Substitutions in a minibinder against a Moraxella winged helix-turn-helix protein

A phenylalanine on a loop was the most distinctive residue of the site, lying among helical leucines, a proline and a stretch of strand. The target was a winged helix-turn-helix domain-containing protein from Moraxella, possibly a single domain of it, and the binder was a helical minibinder of 72 residues. Binding was never measured; every structure and outcome here was computed.

Target sequence: MTQNQQILDYLMAGNTITPLEALERFGCFSLAARVYELKNTHGKPIQSKLIELPNGKRCAQYWLDRDYIAITSLKDQMGVNGVKSV

Starting binder sequence: SNREILRYLLEGSDGKFMKALKAGDYERAAEVIINTIAKFLGDEDAISDLQEIKSALGPEKFVKLIMRVRSQ

The two are predicted to dock like this:
């Protein structure tokens, strides 16, 4: 599984992600590059902001749009060719 | 590829990482890590992400995190 897919799956579950979390969870050294690819190559509507950490430093935080997750999850359940039994 | 980069830090990098680590110079060790990873990826945006992580953790905890990631 690629880092792009690992990060996408994590965001689809409703999680946010920071560079530290991406490194710890997925061994990803450049979250910005993975997010750029997901946004621009794969059309994923990833949002971002700068957050302030408890030590006064700032870092990027990313998430998927909530409505996109809901709609995409419904489409997956309905299936393009019908629902496959699992 | 991440394992290759991390192996390079310990066994390669002309010994720069190990020299800094033995001297207790975690700021320099962190610099070697960041520059090595950015060079291998060919991605200067990785420098910004790694600097954010270093700033959040401090250089010693940053170095220890990178070494822990490579062991997995």
């Amino acid at each position: 599984m690629t880092q792009n897919q690992q990060i996408l799956d994590y965001l689809m579950a409703g999680n946010t992600i920071t560079p530290l979390e991406a490194l710890e969870r997925f061994g990803c050294f450049s979250l910005a590059a993975r997010v750029y690819e997901l946004k621009n190559t794969h059309g994923k509507p990833i949002q971002s902001k700068l957050i302030e950490l408890p030590n006064g430093k700032r870092c990027a935080q990313y998430w998927l749009d909530r409505d996109y997750i809901a709609i995409t999850s419904l489409k997956d359940q309905m299936g393009v060719n019908g629902v496959k039994s699992v | 590829s991440n394992r290759e980069i991390l192996r390079y830090l310990l066994e390669g990098s002309d010994g720069k990482f190990m020299k800094a680590l033995k001297a207790g110079d975690y700021e320099r060790a962190a610099e070697v890590i960041i520059n090595t990873i950015a060079k291998f990826l060919g991605d200067e945006d990785a420098i910004s992400d790694l600097q954010e992580i270093k700033s959040a953790l401090g250089p010693e905890k940053f170095v220890k995190l990178i070494m822990r990631v490579r062991s997995q």

In the starting model, binder helices 1, 3 and 5 approached target Phe29, while helices 4 and 5 covered the target helix bearing Pro19, Leu20 and Leu23. Each candidate was made from, and compared with, the best design so far, called the baseline.

With Ile37Val applied, predicted binding to the target was maintained. Binder Ile37, in helix 3, rested against target Phe29, and valine kept that contact. The extra carbon of isoleucine apparently contributed little. The baseline kept Ile37.

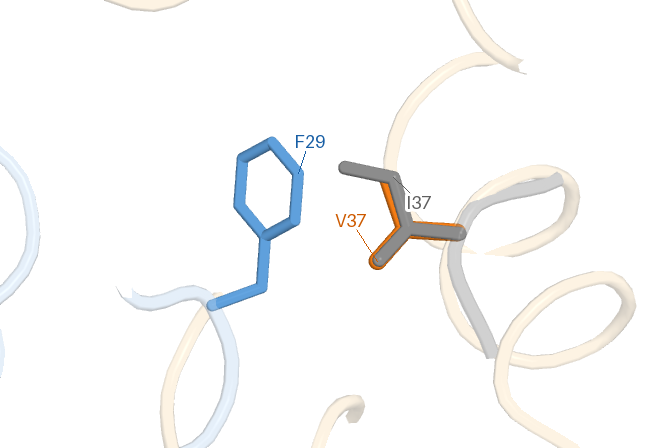
Ile37Val beside target Phe29, with the old side chain in gray, the new one in orange and target residues in blue. Dashes in these pictures mark polar contacts in a single prediction; the text follows the consensus of the predictions, so the two can differ.

The computed outcome of Leu6Arg/Leu65Phe was a large loss of engagement. Binder Leu6, in helix 1, had touched target Phe29, and binder Leu65, in helix 5, had lain against target Leu23 and Glu24. The candidate could not be placed reliably on the target. A charge in a nonpolar contact or the bulkier ring could have been responsible, and neither substitution was kept.

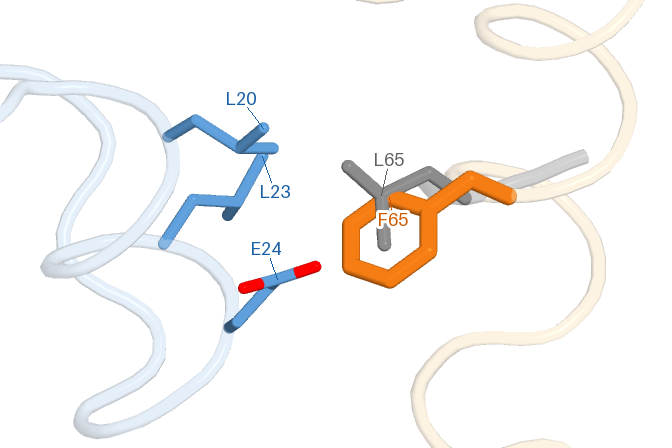
Leu65Phe with target Leu20, Leu23 and Glu24.

When Asp49Arg was made, binding was expected to be far poorer. Binder Asp49, in helix 4, had sat against target Pro19 and hydrogen bonded to the backbone of target Leu31 and Ala32. A carboxylate suits the free amide groups at the start of a helix, whereas arginine is long, positive and itself a donor. That mismatch probably explained why no dependable complex emerged. Asp49 stayed in the binder.

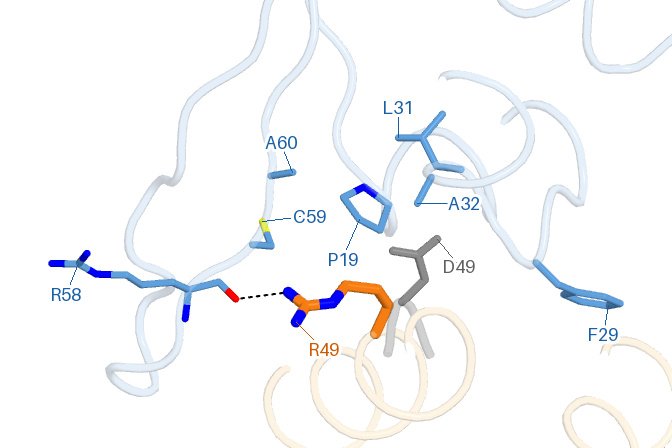
Asp49Arg among target residues including Pro19, Leu31 and Ala32.

Leu57Ser/Leu65Glu pushed modelled binding sharply downward. Binder Leu57, in helix 4, had covered target Leu20, alongside the contact of binder Leu65 with target Leu23 and Glu24. The polar replacements left the binding arrangement uncertain. Lost hydrophobic cover and repulsion from target Glu24 were both plausible causes, but could not be separated. The pair was dropped.

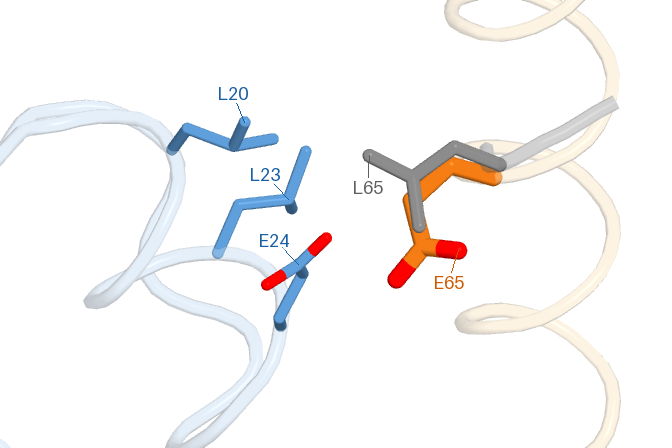
Leu65Glu with target Leu20, Leu23 and Glu24.

In silico, Leu41Tyr did not appreciably alter affinity. Binder Leu41, in helix 3, only grazed target Phe29, while tyrosine made fuller contact with the ring. There seemed to be room for an aromatic group here, though filling it brought no advantage. The baseline was unchanged.

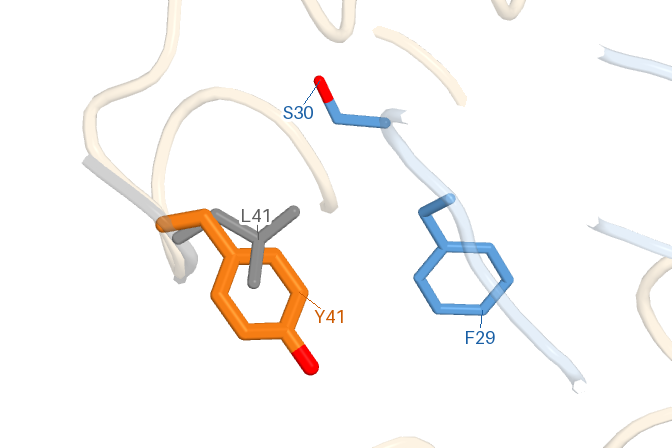
Leu41Tyr near target Phe29 and Ser30.

Introduced into the binder, Ile37Tyr gave a predicted affinity that was severely compromised. Isoleucine had leaned on target Phe29, but with tyrosine no trustworthy interface was obtained. Since valine had been tolerated, the space was probably too confined for a large ring bearing a hydroxyl. The substitution was discarded.

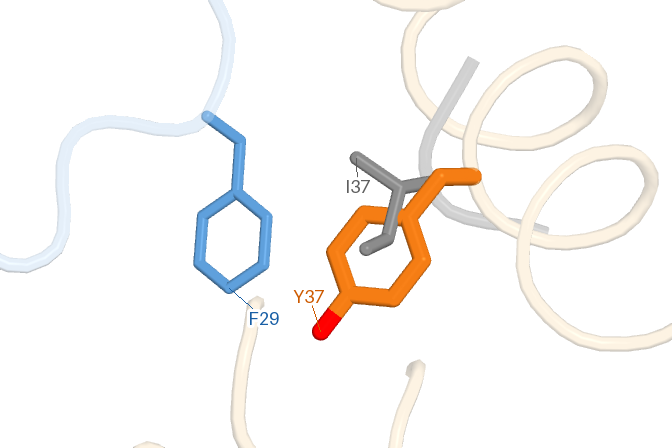
Ile37Tyr beside target Phe29.

With Ile53Trp applied, modelled binding was greatly reduced. Binder Ile53, in helix 4, had nestled among target Pro19, Leu20 and Leu23, and the tryptophan candidate had no well-defined position on the target. The indole was presumably too large to fit between the helices. The starting design remained the baseline.

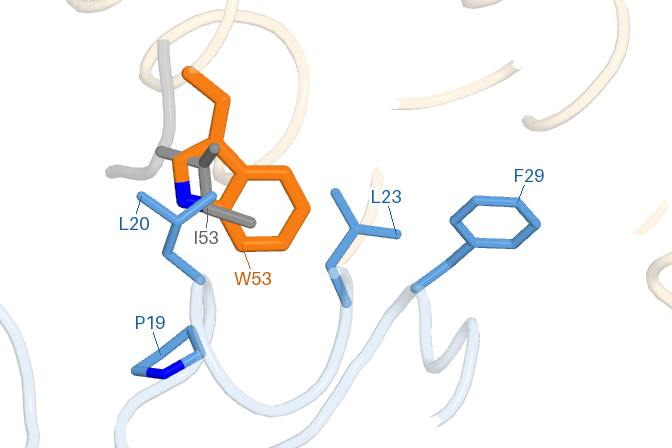
Ile53Trp with target Pro19, Leu20, Leu23 and Phe29.

The predicted outcome of Ile66Val for engagement of the target was an improvement. Binder Ile66, in helix 5, had touched target Leu23 and Phe29, whereas valine touched only Phe29. A smaller branched side chain may have let the helix settle more comfortably, but the contacts alone did not explain the gain. This candidate became the baseline.

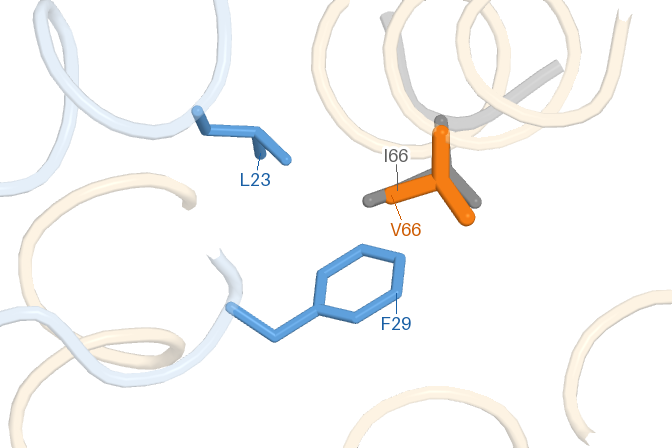
Ile66Val with target Leu23 and Phe29.

When Asn2Val was made, binding was predicted to be poorer. Binder Asn2, in helix 1, had hydrogen bonded to the backbone of target Gly27 and lain against target Phe29. Valine, whose side chain cannot hydrogen bond, made no lasting contact. Losing that polar attachment probably accounted for the decline, and asparagine was retained.

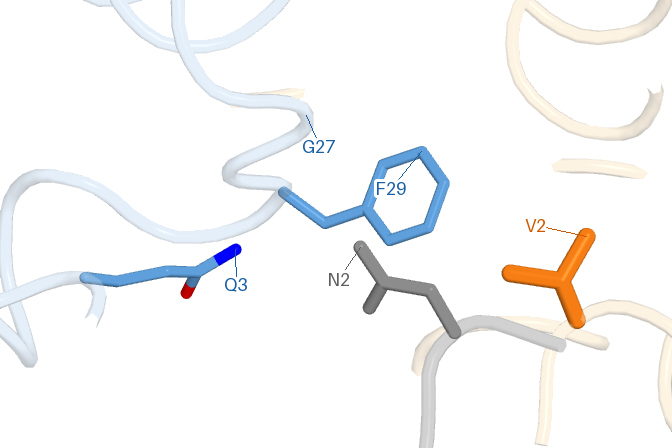
Asn2Val with target Gln3, Gly27 and Phe29.

Ile37Trp/Asp49Trp drove computed binding steeply downward. Indoles replaced both the isoleucine beside target Phe29 and the aspartate that held the backbone of target Leu31 and Ala32, and no credible complex resulted. Each position had already responded badly to a larger residue, so either substitution might have sufficed. Neither was carried forward.

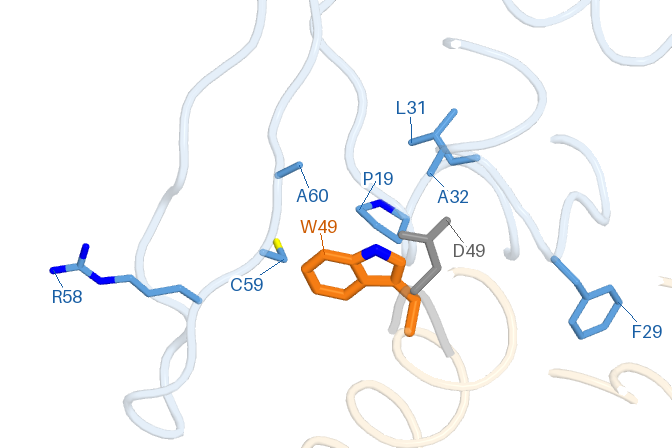
Asp49Trp among target residues including Pro19, Leu31 and Ala32.

In silico, Ile53Ala left affinity about where it was. Alanine kept contact with target Leu20 but gave up target Pro19 and Leu23, and binder Val66 parted from target Phe29. Meanwhile binder Asp49, Glu52 and Ala56 reached target Ser30, Pro19 and Leu20, respectively. Helix 4 appeared to compensate by sitting closer. The baseline kept isoleucine.

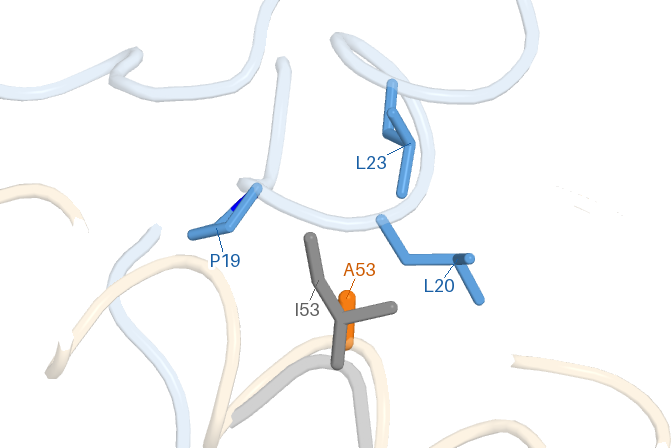
Ile53Ala with target Pro19, Leu20 and Leu23.

Introduced into helix 4, Glu52Gln gave an improved predicted affinity. Both side chains lay against target Cys59 and hydrogen bonded to the backbone of target Ala60, and binder Asp49 now also touched target Ser30. A neutral amide may have been easier to bury against the strand than a carboxylate, although its own contacts showed no difference. Gln52 entered the baseline.

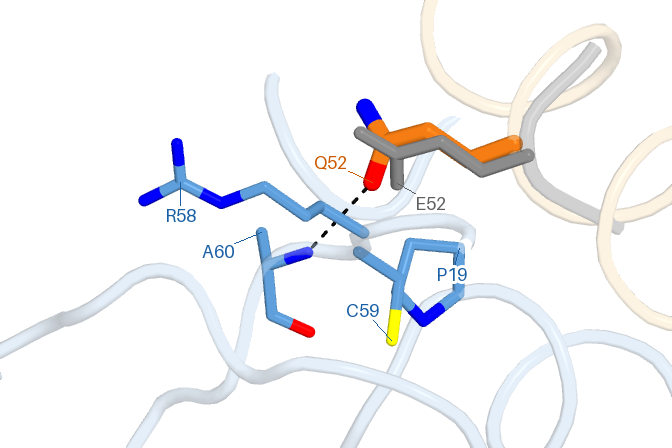
Glu52Gln with target Pro19, Arg58, Cys59 and Ala60.

With Ile53Ala/Ser55Asp applied, modelled binding was enhanced. In helix 4, binder Asp55 preserved the serine's backbone hydrogen bond to target Asn55 and its contact with target Lys57, and added a salt bridge to that lysine. Binder Ala53 again touched only target Leu20, and binder Val66 left target Phe29, while binder Asp49, Gln52 and Ala56 picked up target Leu31, Pro19 and Leu20, respectively. Alanine alone had been neutral, albeit on an earlier baseline, so the salt bridge was the likelier source of the gain. Both substitutions were kept.

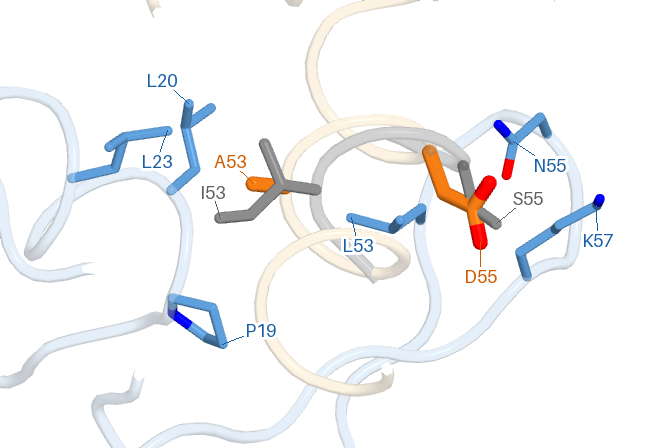
Ile53Ala/Ser55Asp with target Pro19, Leu20, Leu23, Leu53, Asn55 and Lys57.

The computed outcome of Asp45Ser/Val69His was better engagement of the target. In helix 4, serine exchanged the aspartate's contact with target Ala32 for a hydrogen bond to target Ser30. In helix 5, histidine stayed against target Gly27, as valine had, and also hydrogen bonded to the backbone of target Leu23. Either polar interaction could have helped, and the pair joined the baseline together.

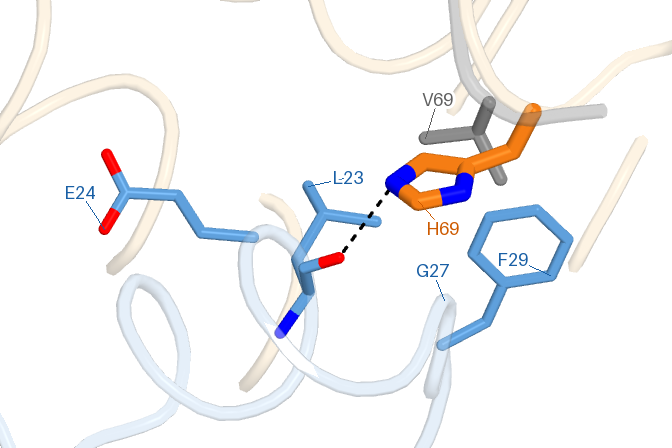
Val69His with target Leu23, Glu24, Gly27 and Phe29.

When Leu41Val/Leu65Phe was made, binding was expected to be poorer. Binder Val41, like leucine, only brushed target Phe29, and binder Phe65 still met target Leu23 and Glu24. Binder Ala46 gained contact with target Phe29, but binder Asn2 lost its hydrogen bond to target Gly27, and binder His69 lost its hold on target Leu23 and Gly27. The new ring may have displaced the nearby histidine, though it was never tested alone. The pair was set aside.

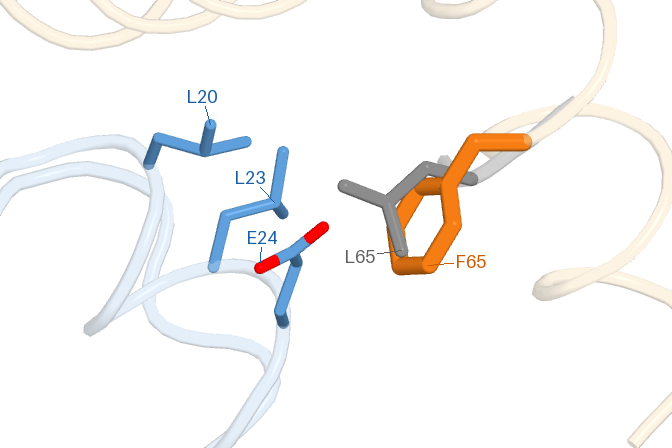
Leu65Phe beside target Leu20, Leu23 and Glu24.

Asn2Trp/Asp55Trp pushed predicted binding downward. Binder Trp2 touched target Phe29 without the hydrogen bond to target Gly27. Binder Trp55 kept the backbone bond to target Asn55 and the contact with target Lys57, but could not form the salt bridge. Although binder Leu41 closed on target Phe29, nonpolar contact apparently did not repay the polar losses. The baseline stood.

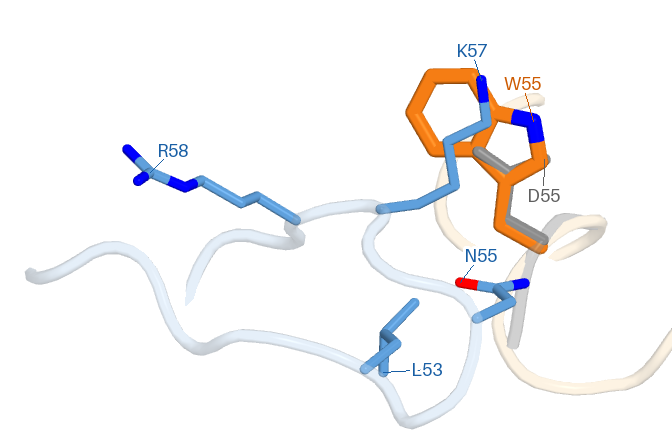
Asp55Trp with target Leu53, Asn55, Lys57 and Arg58.

In silico, Ile37Phe lowered affinity for the target. Phenylalanine met target Phe29 just as isoleucine had, so no missing contact explained the decline. Taken with the valine and tyrosine candidates, it suggested that a compact aliphatic group fitted here better than a ring. Isoleucine stayed.

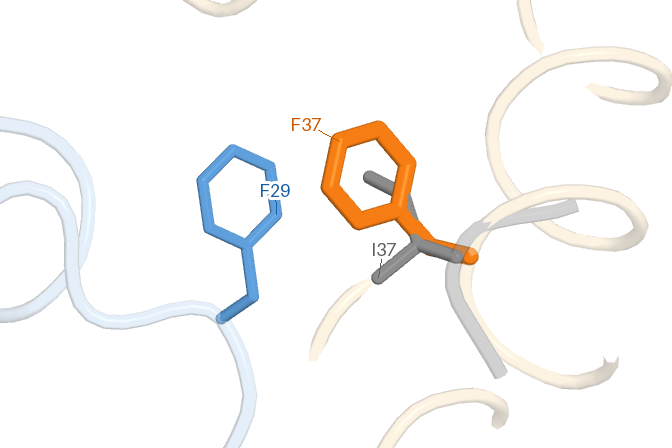
Ile37Phe beside target Phe29.

Introduced into helix 5, Arg70Leu gave a modelled affinity that was improved. Arginine had made no persistent contact, whereas leucine settled against target Phe29. Binder Leu41 also engaged that ring and binder His69 pressed against target Leu23, while binder Asn2 let go of target Gly27 and Phe29. A fuller hydrophobic enclosure of the ring probably outweighed that loss. Leu70 was added to the baseline.

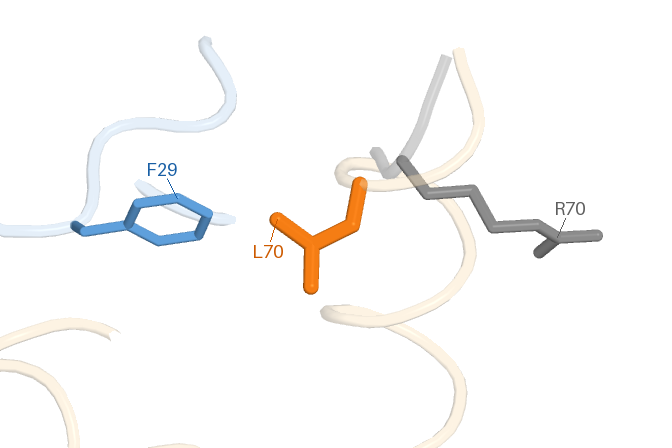
Arg70Leu beside target Phe29.

With Gln52Asn applied, predicted binding was maintained. The shorter amide left target Pro19, Cys59 and Ala60, instead touching target Leu53 and Lys57 and hydrogen bonding to target Asn55. Binder Asp55 also gained a hydrogen bond to target Asn55, while binder Asp49 lost its interactions with target Ser30 and Leu31. The exchanges seemed to cancel, and glutamine was retained.

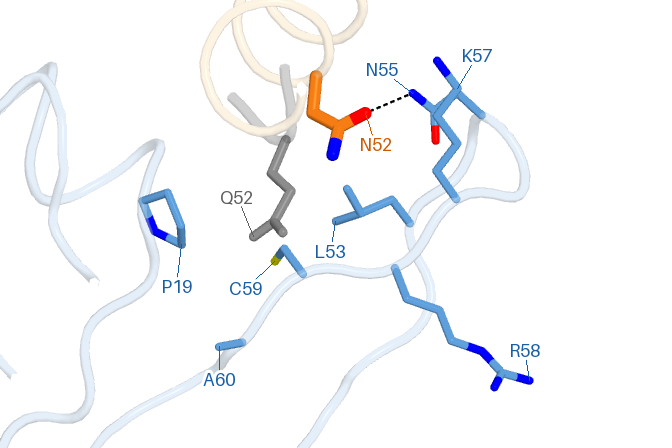
Gln52Asn among target residues including Leu53, Asn55, Lys57, Cys59 and Ala60.

The best design overall carried Asp45Ser/Glu52Gln/Ile53Ala/Ser55Asp/Ile66Val/Val69His/Arg70Leu. It ranked far above the start in the predictions, and its interface was modelled with confidence.

Final binder sequence: SNREILRYLLEGSDGKFMKALKAGDYERAAEVIINTIAKFLGDESAISDLQQAKDALGPEKFVKLVMRHLSQ

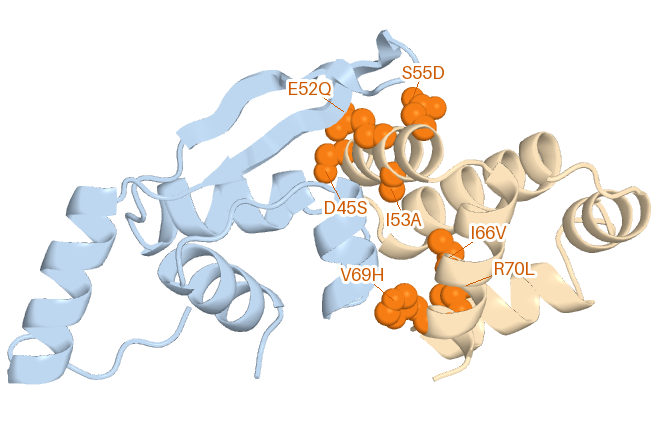
The whole final complex, with the target in pale blue, the binder in pale orange and side chains that differ from the start as orange spheres.

Taken together, the predictions favored surrounding target Phe29 with aliphatic side chains, supplied by binder Ile37, Leu41, Leu50, Val66 and Leu70. They also favored nonpolar cover for target Leu20 and Leu23, from binder Ala53, Ala56, Leu57, Phe62 and Leu65, with alanine serving about as well as isoleucine at position 53.

Among polar binder residues, they favored Asp49 against the backbone of target Leu31 and Ala32, and a neutral amide at position 52 beside the target strands. Aspartate at 55, serine at 45 and histidine at 69 were favored as members of pairs. In the final model, binder His69 bonded to the backbone of target Leu23 and Glu24, and the unchanged binder Asp43 to target Ser30. The salt bridge from binder Asp55 and the hydrogen bond from binder Ser45 were not evident there, which made them less certain guides.

The predictions argued against aromatic rings at binder position 37, tryptophan at 53, arginine at 49, and valine at 2 while the asparagine there still reached the target. Every candidate that replaced binder Leu6, Leu57 or Leu65 also fared worse, though always with a second substitution present, so keeping those leucines was the better-supported choice.